# Fitting a nanobody to a Francisella ABM domain-containing protein

The target is an ABM domain-containing protein from Francisella, and the surface of interest runs along a helix, through a short loop and into a strand. It mixes hydrophobic side chains with polar and charged ones, several of them acidic. The binder is a nanobody, whose three variable loops, CDR1, CDR2 and CDR3, sit on a conserved framework.

Target sequence: MSEKIIVFVRLDSKNGRNSELYELAKKLIEPINSELGCIHYELGCNKDGTVFEVITFTDENSHKVHMDSKHVQNFLAEIKDLDVEIEIEKFKACT

Starting nanobody: QVQLVESGGGVVQAGGSLRLSCAASGSNFSIINMAWYRQAPGNVRRLVAAISAGGGGPNYEDSVRGRFTISRDNAENTVSLQMNSLKPEDTAIYYCNVFVLEEDTGIMRNSWGQGTQVTVSS

Here is the predicted structure of the unmutated complex.
Amino acid sequence: MSEKIIVFVRLDSKNGRNSELYELAKKLIEPINSELGCIHYELGCNKDGTVFEVITFTDENSHKVHMDSKHVQNFLAEIKDLDVEIEIEKFKACT
Amino acid sequence: QVQLVESGGGVVQAGGSLRLSCAASGSNFSIINMAWYRQAPGNVRRLVAAISAGGGGPNYEDSVRGRFTISRDNAENTVSLQMNSLKPEDTAIYYCNVFVLEEDTGIMRNSWGQGTQVTVSS
Repeated sequence: MSEKIIVFVRLDSKNGRNSELYELAKKLIEPINSELGCIHYELGCNKDGTVFEVITFTDENSHKVHMDSKHVQNFLAEIKDLDVEIEIEKFKACT
Repeated sequence: QVQLVESGGGVVQAGGSLRLSCAASGSNFSIINMAWYRQAPGNVRRLVAAISAGGGGPNYEDSVRGRFTISRDNAENTVSLQMNSLKPEDTAIYYCNVFVLEEDTGIMRNSWGQGTQVTVSS
């Protein structure tokens, strides 16, 4: 029985382009929700425009598959000019 | 902070080969993604090749597929781009790019190299 992995992500454009960052992140909603190992995905932002994601994976391998996916790699390529800082915190689900 | 050192650029005849190298240095980091971009004069910077932390399926721009090979050495924190069958259209400044995770803070950052010139003469 594999442990679920919960990932919190905070994304912030250090050059003030969070609106563009959010529009690019919206492109991830459908392909992430289509991943076999993705249980739950939420995308949001705060009043300052900081972008947040919460993703639950079935196991750690599913998280690795997600990180290696074409849609994630394309997103990382698209944000390279936005000077993005990404904070990631992973949790194993307590069972 | 992670520092990037690029090498291997230069002038070569069409049909020739070059190998670019990019070494990342710093303390307590993991490389999430390494990529090569290129920029010809008057054009935007475009992806050439990228490779993920797990080494999963390298991605290539269509025009270089089959001619260029991206590889990484995790022990040396180095990414390389083997460029074979070079064409004048490959002339550009090539930039190393990495996303790294700082292990102490959980912060992932994007870093660019200074660029290295590749010139392919007819």

Nothing here comes from a binding experiment; every structure and outcome is computed. Residues are numbered sequentially along each chain, not by an antibody scheme. Target residues are labelled as such, and all others belong to the binder. Each design is made from, and compared with, the best one so far, called the parent.

## Design 1: N33->A + F99->H

This pair ranks worse than the starting nanobody, which remains the parent. Alanine removes an amide from CDR1, and histidine puts a smaller, more polar ring in CDR3. Neither nanobody can be placed reliably on the target, so contacts cannot explain the difference.

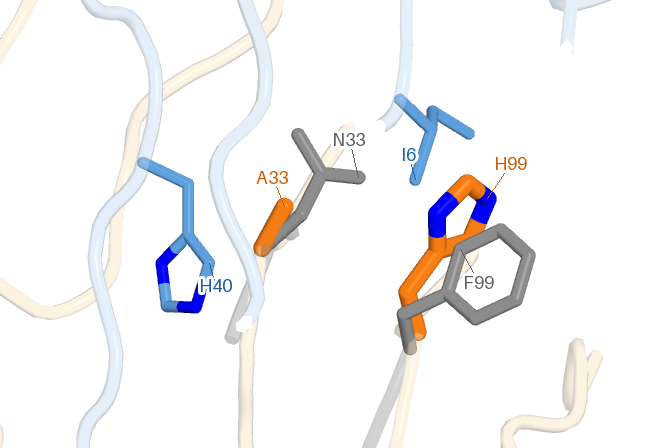
F99->H + N33->A near target I6 and H40, with the old binder laid onto the new pose; old side chains are gray, new ones orange and target residues blue. Dashes in these pictures mark polar contacts in a single prediction; some don't hold up in repeat predictions, and the text doesn't count them.

## Design 2: G57->T + F99->W

The calculation favors these swaps, and both carry forward. A well-defined pose now appears. W99 rests against target L76, I79 and I86 and hydrogen-bonds to the backbone of target L76, while T57 in CDR2 has no consistent partner. Tryptophan offers a broad hydrophobic face and a ring NH that phenylalanine lacks, making it the likelier contributor, although neither swap is tested alone.

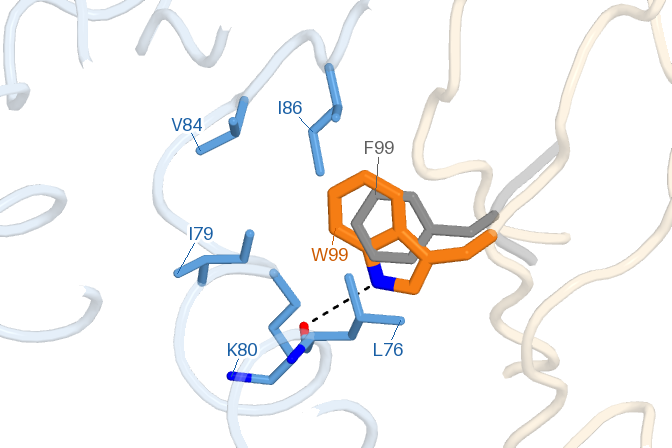
F99->W among target L76, I79, K80, V84 and I86.

## Design 3: G106->P + M108->I

These CDR3 swaps are predicted to destabilize the complex and are dropped. In the parent, G106 and M108 pair backbone to backbone with target I88 and I86, respectively, and the methionine lies against target L76, I86 and I88. The variant's pose is uncertain. Rigid proline may distort the pairing, or branched isoleucine may fit less well than flexible methionine.

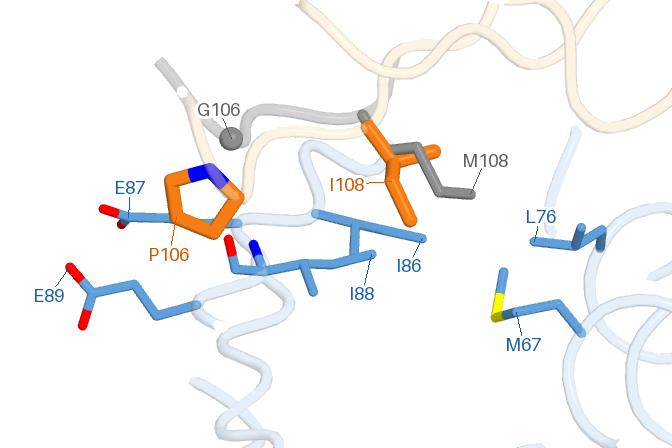
G106->P + M108->I laid onto the parent's pose, near target M67, L76 and I86 through E89.

## Design 4: S52->K + W99->Y + I107->H

The design ranks far worse, so the parent stays. There, S52 touches target D68 and Q73, W99 sits between helix and strand, and I107 leans on target E85. No dependable pose survives the swaps. Lysine may crowd the helix, and tyrosine may not reproduce the fit of tryptophan, but the effects cannot be separated.

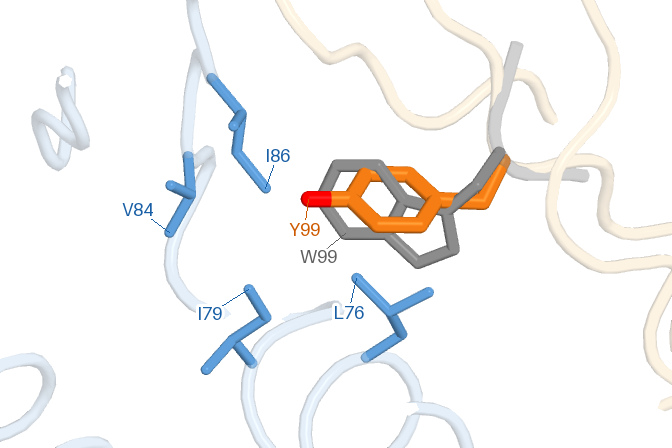
W99->Y superimposed on the parent's pose, with target L76, I79, V84 and I86.

## Design 5: I32->L + R109->I

Strongly disfavored by the calculation, this pair is discarded. The parent's I32 only grazes target M67, Q73 and L76, whereas R109 forms a salt bridge with target E85. Isoleucine cannot supply that charge, a plausible cost, but the variant has no reliable pose and either swap could be responsible.

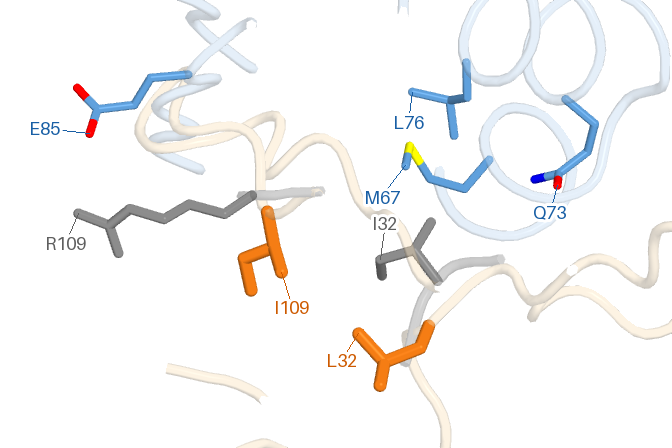
I32->L + R109->I laid onto the parent's pose, beside target M67, Q73, L76 and E85.

## Design 6: I32->L

On its own, this swap also ranks far worse and is rejected. It is enough to leave the pose unresolved, so Design 5 says little about R109. The light contacts of I32 with the target helix do not explain so large a loss. Perhaps isoleucine, which branches closer to the backbone than leucine, helps hold CDR1 in shape.

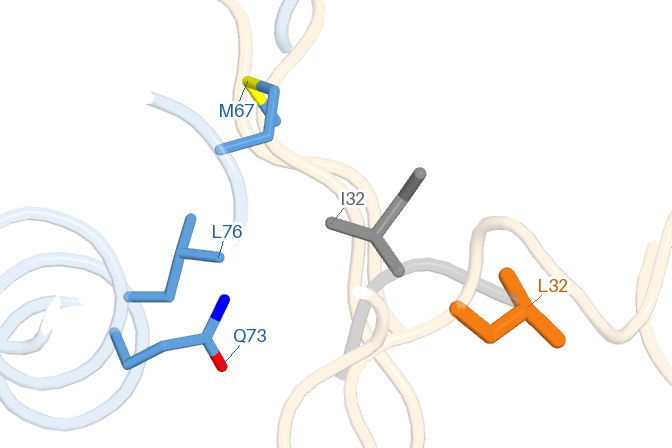
I32->L overlaid on the parent's pose, with target M67, Q73 and L76.

## Design 7: N33->Q

Glutamine is predicted to stabilize the complex and joins the parent. N33 already touches and hydrogen-bonds to target Q73. Q33 keeps these interactions and adds a hydrogen bond to that residue's backbone, although S52 loses contact with target D68. The extra methylene probably gives the same amide group a more useful reach.

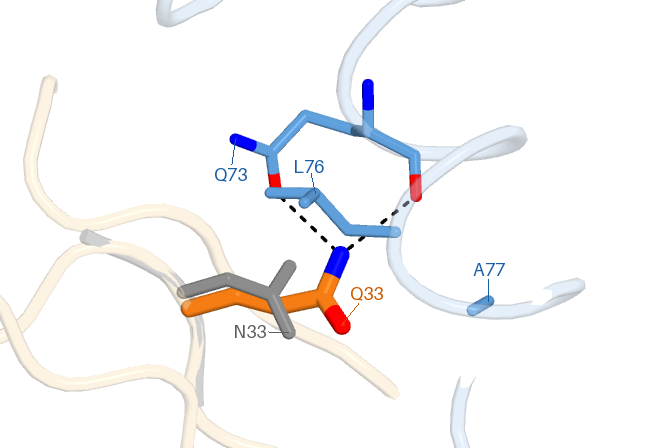
N33->Q beside target Q73, L76 and A77.

## Design 8: M108->F

The calculation strongly disfavors phenylalanine, so methionine stays. M108 nestles among target M67, L76, I86 and I88, while the variant cannot be positioned with confidence. Both side chains are hydrophobic, which suggests a problem of shape: a flexible chain can follow a recess that a rigid ring cannot.

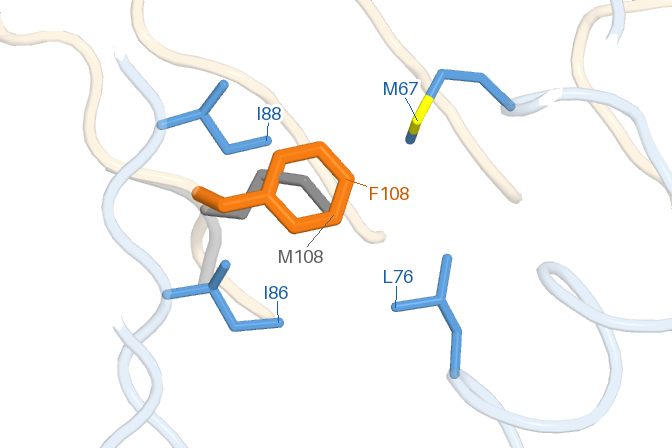
M108->F with target M67, L76, I86 and I88.

## Design 9: N59->F + G106->N + N110->L

Together these swaps are predicted to destabilize the complex greatly, and none is kept. In the parent, N59 has no lasting target contact, G106 pairs with the backbone of target I88, and N110 lies against target K80. Leucine may suit that polar loop poorly, but with several changes and no trustworthy pose, the cause remains open.

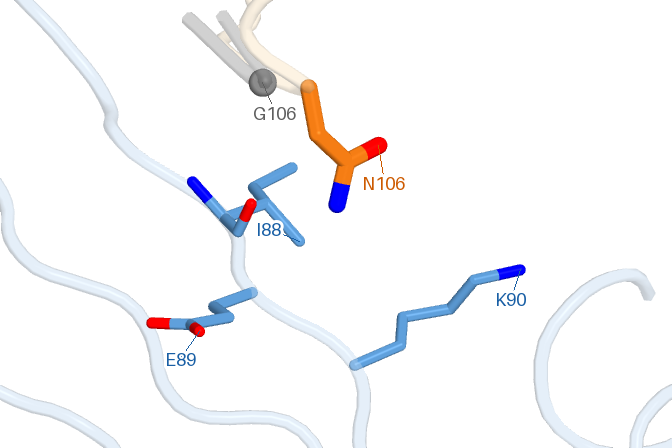
G106->N laid onto the parent's pose, near target I88, E89 and K90.

## Design 10: G106->V

Valine ranks worse than glycine and is not adopted. The backbone hydrogen bond with target I88 persists, and the new side chain even adds packing against that residue. These contacts do not explain the loss, a reminder that touching more of the target need not improve a design.

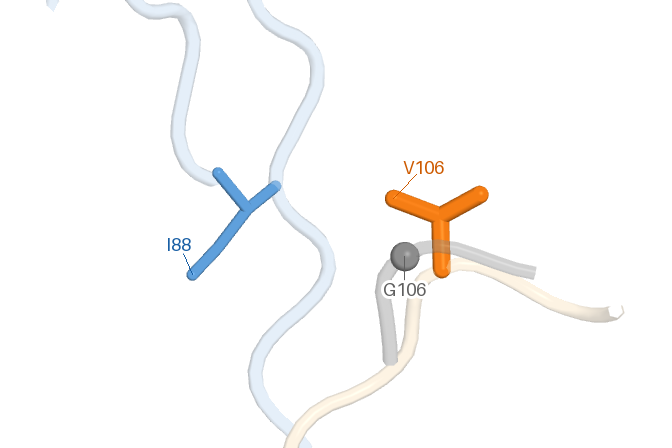
G106->V next to target I88.

## Design 11: Q33->N + N59->H + R109->T

This combination is disfavored, leaving the parent unchanged. The shorter N33 loses the hydrogen bonds to target Q73, and T109 merely brushes target E85 where arginine makes a salt bridge. N110 also loses contact with target K80, while position 59 still has no regular partner. The weakened polar contacts probably share the cost.

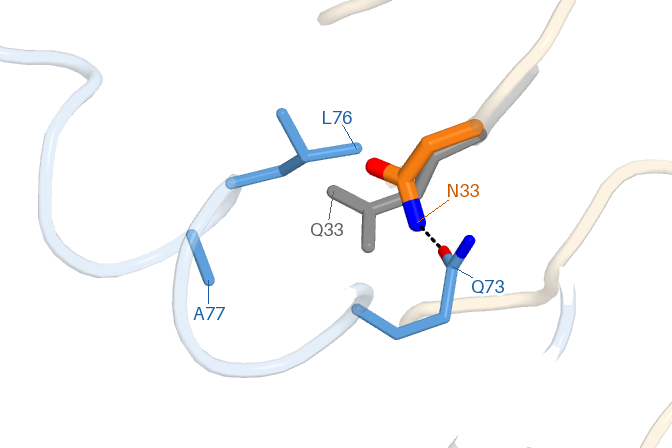
Q33->N with target Q73, L76 and A77.

## Design 12: G54->S + D104->E + G106->R

The design ranks far better and becomes the parent. S54 hydrogen-bonds to target D68 through its side chain, where glycine uses its backbone. R106 preserves the pairing with target I88, and position 104 remains without a steady contact. Elsewhere, Q33 gains packing against target L76, and N110 trades packing against target K80 for a hydrogen bond to its backbone.

A hydroxyl is a good partner for a carboxylate, and arginine may complement the acidic strand, but no single swap can be given the credit.

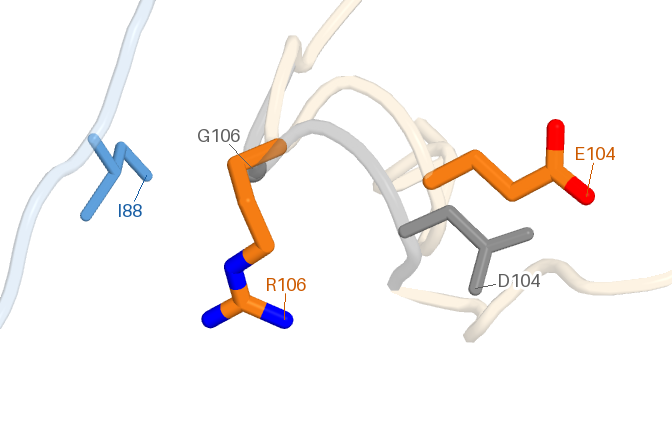
D104->E + G106->R, with target I88.

## Design 13: L101->F + E102->N

A more stable complex is predicted, and both swaps are retained. L101 has no consistent target contact, but the larger F101 reaches target I88, plausibly extending the hydrophobic interface. Position 102 engages the target in neither form, though removing a negative charge near an acidic surface could also help.

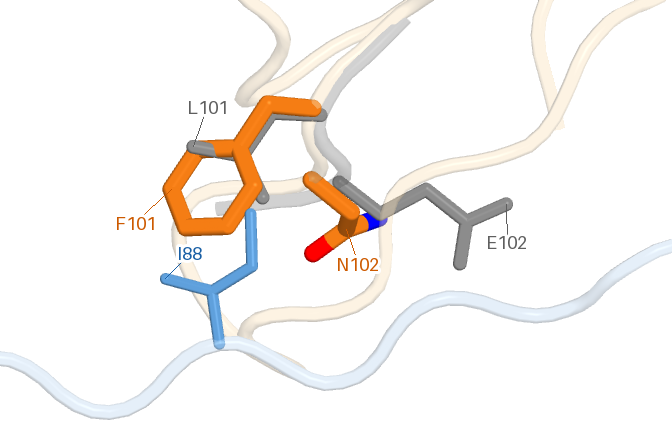
L101->F + E102->N, with target I88.

## Design 14: M108->E

Glutamate is disfavored by the calculation and set aside. It keeps the backbone pairing with target I86 and still touches target I88, but loses methionine's packing against target L76 and I86. A carboxylate is costly to withdraw from water, and this hydrophobic patch likely offers little in return.

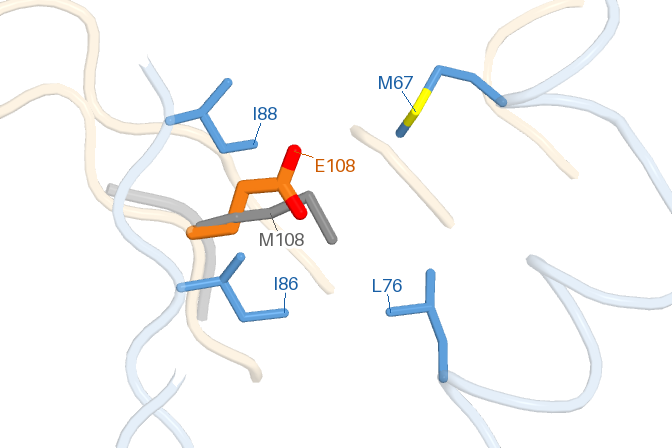
M108->E among target M67, L76, I86 and I88.

## Design 15: G56->N

The ranking is essentially unchanged, and the parent keeps glycine. Neither residue holds a contact with the target from this CDR2 position. The backbone of I32 gains a hydrogen bond to target Q73, without a clear overall benefit.

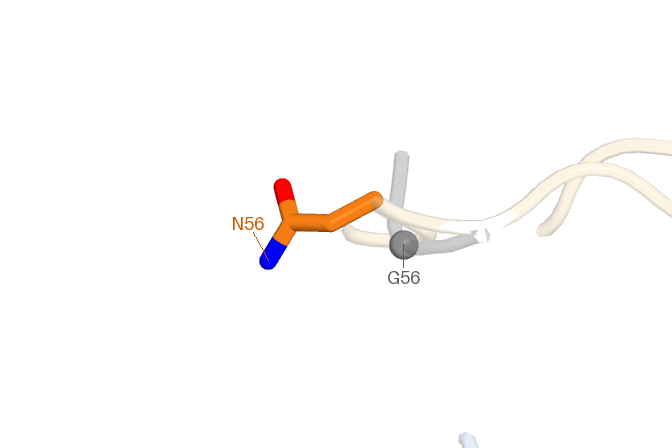
G56->N, with no target residue close enough to be drawn.

## Design 16: N110->D

This swap is predicted to destabilize the complex severely, so asparagine stays. N110 hydrogen-bonds to the backbone of target K80, whereas D110 only rests against that residue. New contacts from N97 to target K80 and from I107 to target E87 do not compensate. An acid beside a lysine looks attractive, but the likely need here is a donor for a backbone carbonyl, which aspartate's side chain lacks.

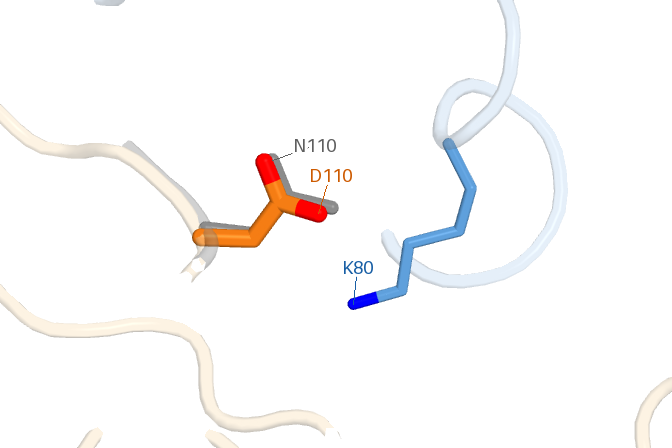
N110->D beside target K80.

## Design 17: S52->H

With histidine, the design ranks worse and is dropped. Position 52 still touches target Q73, but W99 loses its hydrogen bond to the backbone of target L76, and F101 parts from target I88. The bulkier CDR2 residue may shift the nanobody enough to loosen contacts in CDR3.

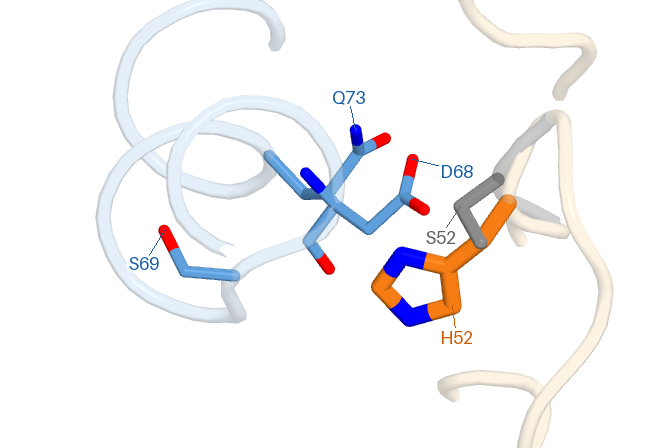
S52->H near target D68, S69 and Q73.

## Design 18: G56->N + P58->I + E103->F

The calculation favors this set, which becomes the parent. N56 now skims target D68, while positions 58 and 103 have no steady target contact before or after. The clearer gains lie elsewhere: T57 hydrogen-bonds to the backbone of target D68 and touches target K70, and the I32 backbone bonds to target Q73.

Since G56->N alone is neutral, the benefit probably requires at least one of the other swaps. Replacing proline may let CDR2 settle against the helix, and removing glutamate may ease charge repulsion.

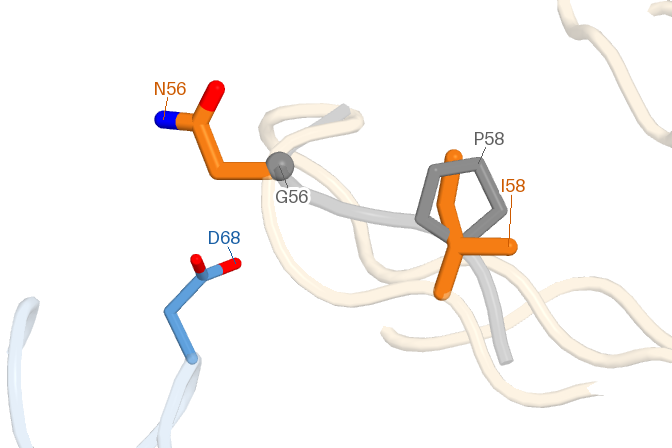
G56->N + P58->I, with target D68.

## Design 19: S54->K + I107->N + R109->Y

These swaps rank far worse and are not carried forward. In the parent, S54 hydrogen-bonds to target D68 through backbone and side chain, I107 lies against target E85, and R109 forms salt bridges with target D83 and E85. The variant has no dependable pose. Lysine may be too long for the serine site, and tyrosine lacks arginine's charge, but their individual effects are unknown.

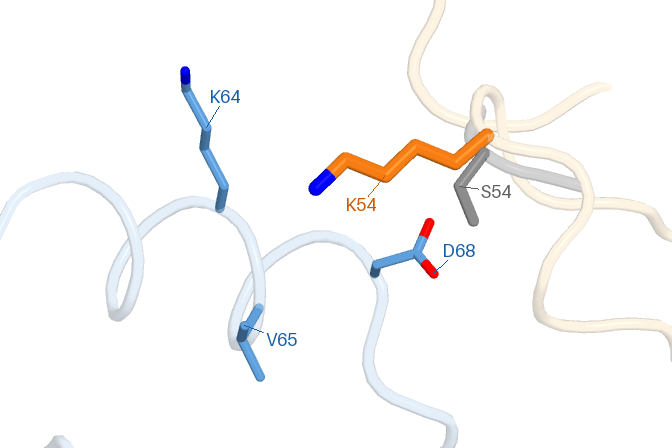
S54->K laid onto the parent's pose, near target K64, V65 and D68.

## The resulting nanobody

Design 18 is the best overall, ranking far better than the start and having a confidently predicted interface. It carries N33->Q + G54->S + G56->N + G57->T + P58->I + F99->W + L101->F + E102->N + E103->F + D104->E + G106->R.

Final sequence: QVQLVESGGGVVQAGGSLRLSCAASGSNFSIIQMAWYRQAPGNVRRLVAAISASGNTINYEDSVRGRFTISRDNAENTVSLQMNSLKPEDTAIYYCNVWVFNFETRIMRNSWGQGTQVTVSS

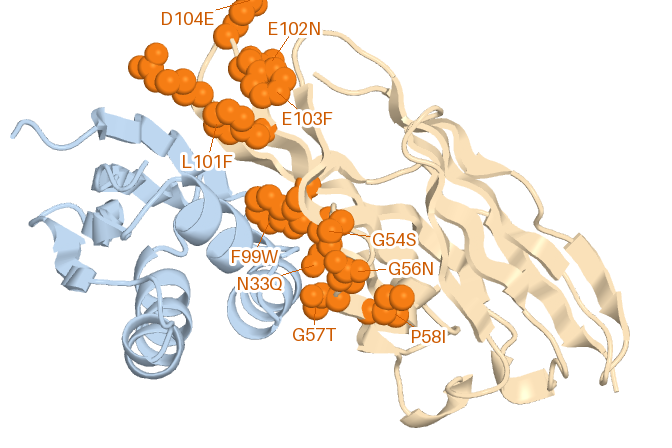
The whole final complex, with the target pale blue, the binder pale orange and side chains that differ from the start as orange spheres.

## What this target wants from a binder

The predictions favor a hydrophobic center supplied by CDR3. Tryptophan at 99 covers target L76, I79 and I86 while donating a hydrogen bond, flexible methionine at 108 fits between helix and strand, and phenylalanine at 101 reaches target I88. The backbones of positions 106 and 108 pair with the target strand.

Along the helix, the favored designs use polar side chains of suitable length: glutamine at 33 for target Q73, and small hydroxyl residues at 52, 54 and 57 around target D68. They keep isoleucine at 32, despite its modest contacts, and an amide donor at 110 for the backbone of target K80.

Positive charge lines the acidic edge of the modelled site, with R109 meeting target D83 and E85, and R106 meeting target E89. In the framework, R45 pairs with target D81, while Y37 and W112 lie against target K80, though no swap tests these framework positions.

The firmest warnings come from single swaps. The predictions disfavor leucine at 32, histidine at 52, valine at 106, phenylalanine or glutamate at 108, and aspartate at 110. Combined swaps argue more tentatively against proline at 106, lysine at 52 or 54, and removing the positive charge at 109.